Side-chain swaps in a minibinder against a Chlamydia synthase

The starting design was a 70-residue minibinder that laid its first helix across 2-C-methyl-D-erythritol 2,4-cyclodiphosphate synthase from Chlamydia trachomatis serovar D. All structures and binding effects described here were computed, and only experiments could confirm them.

Target sequence: MTEIPSSFVLPDPEWIYRVGIGQDSHRFLPDEDPKPCILGGIIFENTPGFEANSDGDVVFHAICNAFSSVTHKGILGGLADELLKTKGITDSVVYLQEAVASLKPTQRVSHLAITIEGKRPKLLPQLPSMRKRIAEVLHIPLDSINITATSGEGLTAMGQGYGVQCFCVLTIMEYCRY

Starting binder: MSFFKVDGPLSDDQYDEHYEYHERFWELTLTVLDIRAETGSIEAVEEYVASTDEIYQADLDKVVEWLKEQ

Structure prediction before any mutation:
Amino acid sequence: MTEIPSSFVLPDPEWIYRVGIGQDSHRFLPDEDPKPCILGGIIFENTPGFEANSDGDVVFHAICNAFSSVTHKGILGGLADELLKTKGITDSVVYLQEAVASLKPTQRVSHLAITIEGKRPKLLPQLPSMRKRIAEVLHIPLDSINITATSGEGLTAMGQGYGVQCFCVLTIMEYCRY
Amino acid sequence: MSFFKVDGPLSDDQYDEHYEYHERFWELTLTVLDIRAETGSIEAVEEYVASTDEIYQADLDKVVEWLKEQ
Repeated sequence: MTEIPSSFVLPDPEWIYRVGIGQDSHRFLPDEDPKPCILGGIIFENTPGFEANSDGDVVFHAICNAFSSVTHKGILGGLADELLKTKGITDSVVYLQEAVASLKPTQRVSHLAITIEGKRPKLLPQLPSMRKRIAEVLHIPLDSINITATSGEGLTAMGQGYGVQCFCVLTIMEYCRY
Repeated sequence: MSFFKVDGPLSDDQYDEHYEYHERFWELTLTVLDIRAETGSIEAVEEYVASTDEIYQADLDKVVEWLKEQ
């Protein structure tokens, strides 16, 4: 028998925020390879794809890893491998959908901050489309997603054109009632 | 837990409808959580869900099943 003594008063409902960070990077395939370059769910026509077992979407992968840093549920290191092995799935939107599904009903993504480092492809014209695609999958407003892009002044392998790196920081707001 | 989704990309109109669905579903979910916390009753939650717009009920049922496991 567990009763709360009358001297205790239940606090008002509160929101807490959990912060997740995720990273991913992939090496470009040779320029002649026909695999498409996909970043943030957007195909970039004049750039080779990535060396990866999946479609190689570095942006979606970084977001998945950010979810995992809050949920403790491995999407890329476990579920993605199983989906490939058993169902032949290589589409990274499926991985991102599983990351969203890993949240509790009390939890919602409140904001994403994404930074992409690379020399190619040209990201700026497609940032609005990438934000929209991410917002669709995460069920959040466009104003809750920001993406910055840099070549890092060519100081890294990514800035020199050998691949792309992405970091994602997200906040998950959680509704707490005890 | 998976809720209503559509394979994208979405048109602007489809995006607005999709977003509106999820915003309203989130509000309904918070109400479900409040009813459970305030009453301690799954039956009260189930009565509330039955009173909601039919388009949300399949997803709200998933929230109710999650609550039963808590």

Near one end of that helix, binder Tyr15 rested on target Ala135 and Glu136. In the middle, binder Trp26 lay against target Trp15 and residues 106 to 108. Acidic side chains paired with target Lys132, Arg108 and Arg177, while the binder's opening loop and third helix added flanking contacts. Each variant carried swaps in the binder and was compared with the reference, the best design up to that point.

1. Changing glutamate 17 to leucine and threonine 31 to glutamate was expected to hurt. Neither first-helix position held a steady target contact before or after. Elsewhere, binder Leu30 and Asp34 lost their packing against target Tyr175, but the contacts offered no direct explanation.

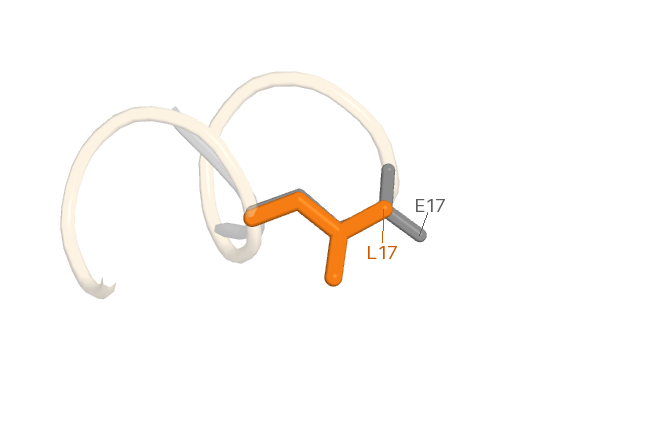
Glutamate 17 to leucine, with the old side chain gray and the new one orange; target residues, otherwise blue, are too distant to appear. Throughout, dashed lines are the polar contacts of just the one model drawn; a bond that most other predictions lack is treated as absent in the text.

2. With glutamate 23 to aspartate and leucine 33 to phenylalanine, both in the first helix, the modelled interface deteriorated. The shorter acid kept its salt bridge to target Arg108. Phenylalanine retained leucine's contacts with target Thr106 and Tyr175 and added Pro105, but binder Trp66 and Asp34 stopped packing against the first two, respectively. The ring may have crowded its neighbors, though it was not tested alone.

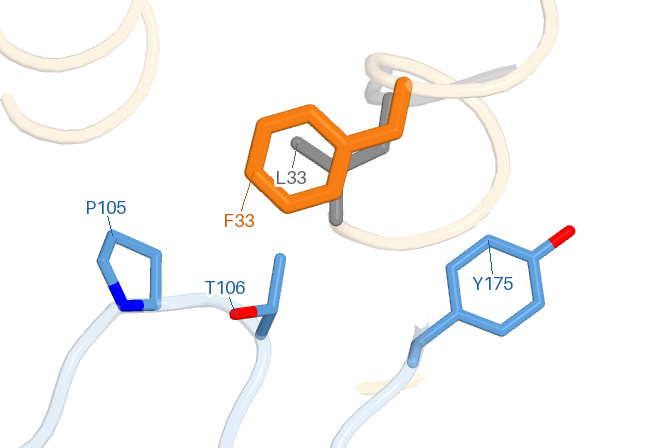
Leucine 33 to phenylalanine, beside target Pro105, Thr106 and Tyr175.

3. The variant combining methionine 1 to valine with leucine 30 to arginine underperformed in silico. At the loop's tip, valine kept methionine's contacts and added a backbone hydrogen bond to target Leu103. In the first helix, leucine had touched target Trp15 and Tyr175, whereas arginine kept only Trp15. A charged side chain plausibly suited this aromatic patch less well.

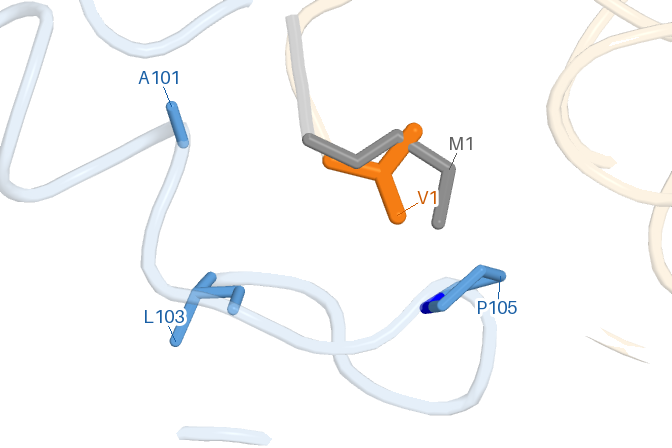
Methionine 1 to valine, with target Ala101, Leu103 and Pro105.

4. After swapping proline 9 to tryptophan and tyrosine 15 to glutamate, the design was predicted to bind more weakly. Tyrosine's packing and its hydrogen bond to the backbone of target Ile140 vanished, and glutamate found no steady partner. The pose shifted, with tryptophan meeting target Arg131 and Asn146 where proline had grazed Arg133 and Glu136. Either losing the helix's ring or enlarging the loop could have been responsible.

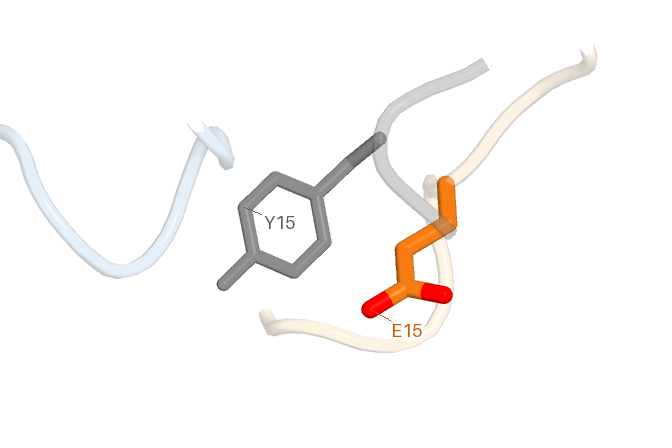
Tyrosine 15 to glutamate, with the old binder laid onto the new pose and no target residue near enough to draw.

5. Lysine 5 to aspartate with tyrosine 19 to leucine left the prediction about level. In the loop, lysine had leaned on target Gln97, which aspartate hardly reached. In the first helix, leucine preserved tyrosine's contacts with target Ile140 and Pro141, suggesting that this nonpolar patch did not require a ring. The starting design remained the reference.

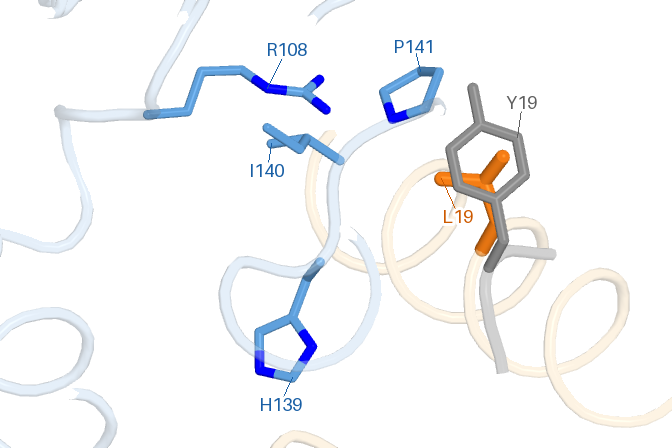
Tyrosine 19 to leucine, among target Arg108, His139, Ile140 and Pro141.

6. With valine 6 to threonine and glycine 8 to glutamate, the modelled interface improved. Valine had lacked a steady contact, but threonine packed against target Glu136 and Val137 and hydrogen-bonded to Gln97 and, through its own backbone, Arg133. Glutamate, like glycine, only brushed the target. Binder Asp7 and Pro9 also engaged target Arg133, so the loop seemed to have settled differently, although neither swap could be credited alone. Both entered the reference.

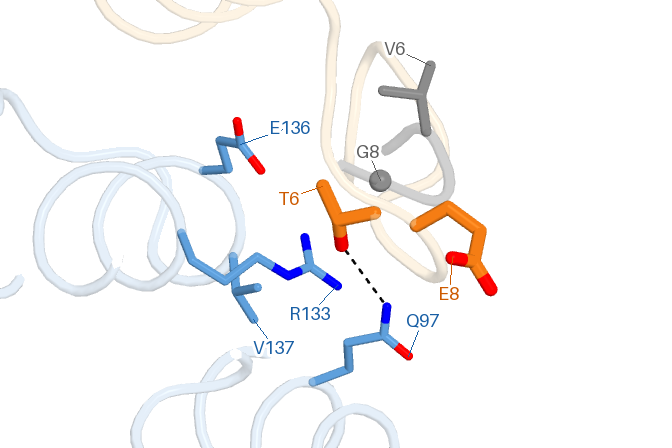
Valine 6 to threonine and glycine 8 to glutamate near target Gln97, Arg133, Glu136 and Val137, with the old binder laid onto the new pose.

7. Pairing aspartate 7 to threonine with tyrosine 19 to leucine was expected to help slightly. Threonine kept the loop's backbone hydrogen bond to target Arg133 but lost aspartate's bond to Gln97. Leucine covered target Ile140 and Pro141, where this reference's tyrosine reached only Pro141, perhaps reflecting a closer nonpolar fit. Binder Tyr15 also regained contacts with target Ala135 and Ile140. Both swaps were carried forward.

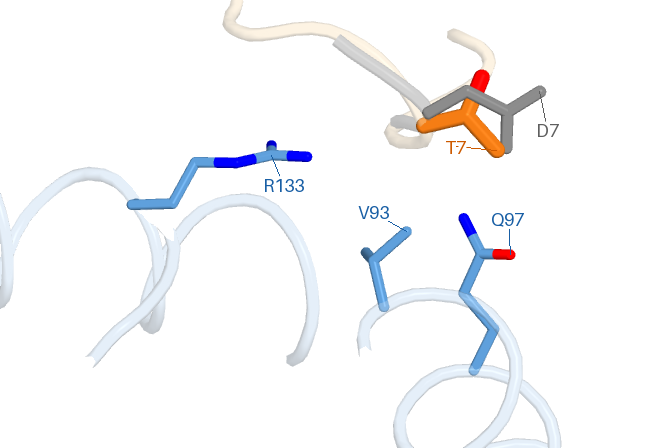
Aspartate 7 to threonine, alongside target Val93, Gln97 and Arg133.

8. Serine 11 to threonine and glutamate 27 to aspartate made no appreciable difference in silico. Either loop residue merely skimmed target Lys132, and neither acid on the first helix had a steady partner. These conservative swaps outside the main contacts were not kept.

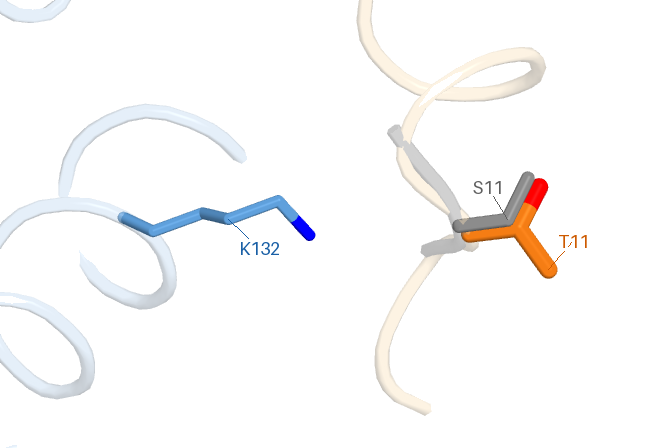
Serine 11 to threonine, next to target Lys132.

9. A variant with phenylalanine 25 to leucine and glutamate 47 to alanine was predicted to bind more weakly. These positions, in the first and second helices, made no steady target contact in either form. Binder Pro9, Tyr15 and Asp34 lost some packing, so an indirect effect through the binder's fold was possible, but the cause remained unclear.

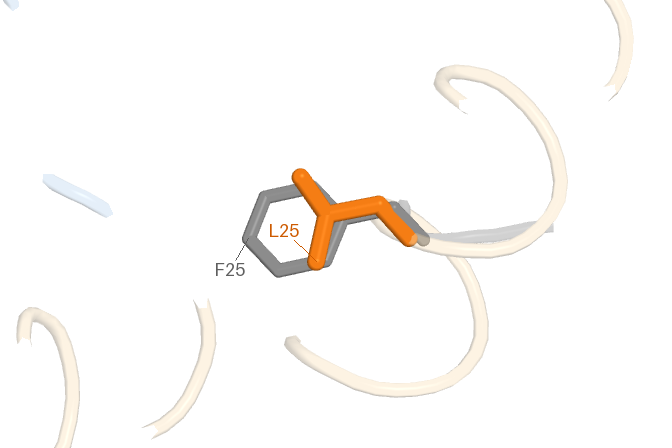
Phenylalanine 25 to leucine, with no target residue within drawing distance.

10. When threonine 6 to valine accompanied leucine 19 to phenylalanine, predicted binding held about steady, and the reference stood. Valine lost the hydrogen bond to target Gln97 but packed against it, keeping the contacts with Arg133, Glu136 and Val137. Phenylalanine covered target Ile140 and Pro141 as leucine had. Threonine's hydroxyl therefore appeared dispensable in this version of the loop.

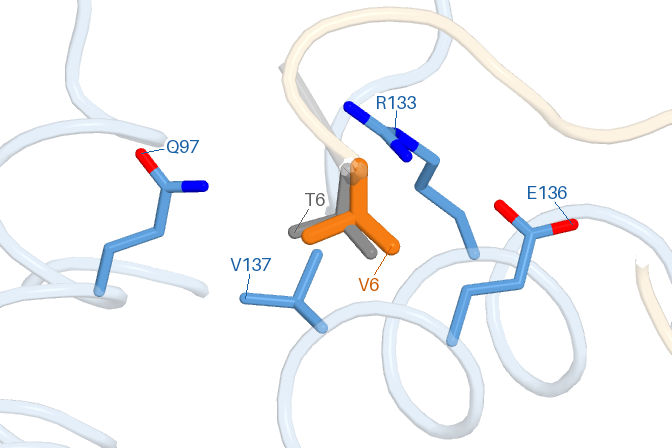
Threonine 6 to valine, facing target Gln97, Arg133, Glu136 and Val137.

11. The combination of lysine 5 to aspartate and glutamate 23 to aspartate slightly outperformed the reference in silico. Binder position 5 went from no steady contact to grazing target Gln97, and position 23 kept its salt bridge to target Arg108. The gain may have arisen nearby, as binder Thr7 hydrogen-bonded to target Gln97 and binder Trp26 reached target Met173. Both swaps were kept. Each had appeared earlier in a pair that brought no gain, suggesting that context mattered.

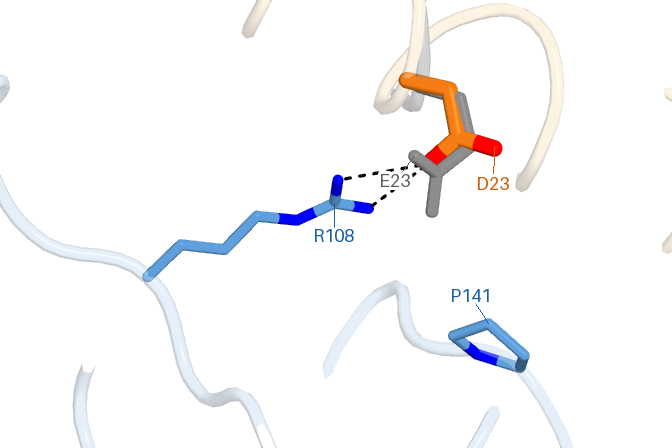
Glutamate 23 to aspartate, with target Arg108 and Pro141.

12. Proline 9 to tryptophan together with histidine 18 to threonine was expected to hurt. Tryptophan kept proline's contact with target Arg133 and added Ile42 and Ser129. On the first helix, threonine still touched target His139 but lost histidine's hydrogen bonds to it and to the Glu136 backbone. Binder Thr6 and Leu10 each lost a contact too. The bulky ring may have disturbed the loop, but the two swaps could not be separated.

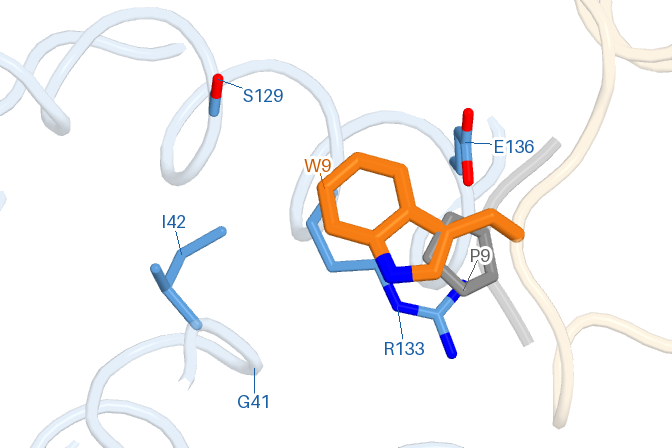
Proline 9 to tryptophan, among target Gly41, Ile42, Ser129, Arg133 and Glu136.

13. With histidine 18 to asparagine and valine 63 to leucine, the modelled interface fared about the same, and neither swap was retained. Leucine, on the third helix, rested on target Pro105 as valine had. Asparagine gave up histidine's contacts with target Glu136 and His139, which argued against those bonds being essential and pointed tentatively to tryptophan in the previous variant.

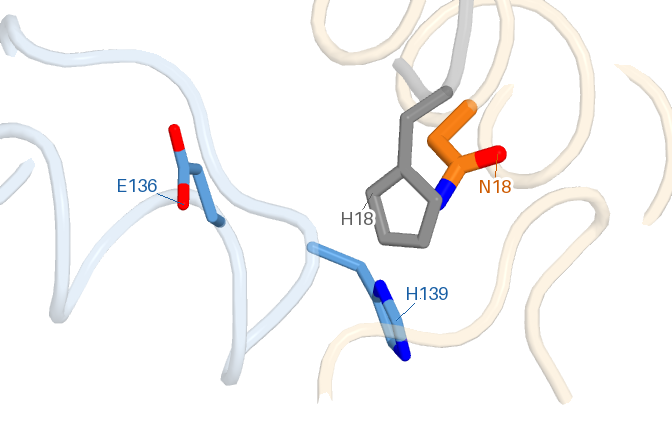
Histidine 18 to asparagine, near target Glu136 and His139.

14. Swapping serine 2 to leucine and threonine 7 to valine gave a variant that underperformed in silico. Leucine settled against target His139, which serine had scarcely touched. Valine kept the backbone bond to target Arg133 but, lacking a hydroxyl, lost the bond to Gln97. That bond had also disappeared in the slightly improved seventh variant, so packing lost at binder Thr6, Pro9 and Trp26 may have contributed here.

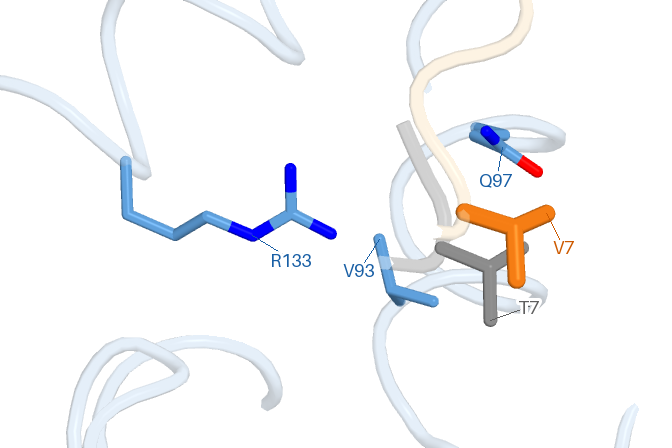
Threonine 7 to valine, beside target Val93, Gln97 and Arg133.

The best design was the eleventh variant, predicted to bind far more tightly than the start, with a confidently modelled interface. It carried lysine 5 to aspartate, valine 6 to threonine, aspartate 7 to threonine, glycine 8 to glutamate, tyrosine 19 to leucine and glutamate 23 to aspartate.

Final binder: MSFFDTTEPLSDDQYDEHLEYHDRFWELTLTVLDIRAETGSIEAVEEYVASTDEIYQADLDKVVEWLKEQ

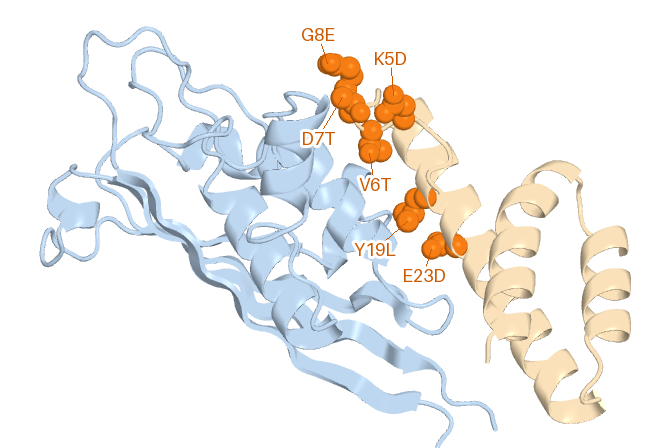
The whole final complex, with the target pale blue, the binder pale orange and side chains that differ from the start as orange spheres.

The predictions favored a binder loop lying along target Gln97, Arg133 and Glu136, with threonine or valine at position 6, a small polar residue at 7 and proline at 9. On the binder's first helix, they favored tyrosine at 15, leucine or phenylalanine at 19 against target Ile140 and Pro141, and leucines at 30 and 33 against target Tyr175. Binder Trp26 and Trp66 supplied broad packing, while acids at 12, 23, 34 and 38 met the target's positive charges, although of these only position 23 was varied.

Because swaps came in pairs, the warnings were tentative. The predictions disfavored variants with bulky rings at binder positions 9 or 33, charges at 15 or 30, or valine at 7. Extra contacts alone did not ensure a better prediction, and even swaps away from the interface could make it worse.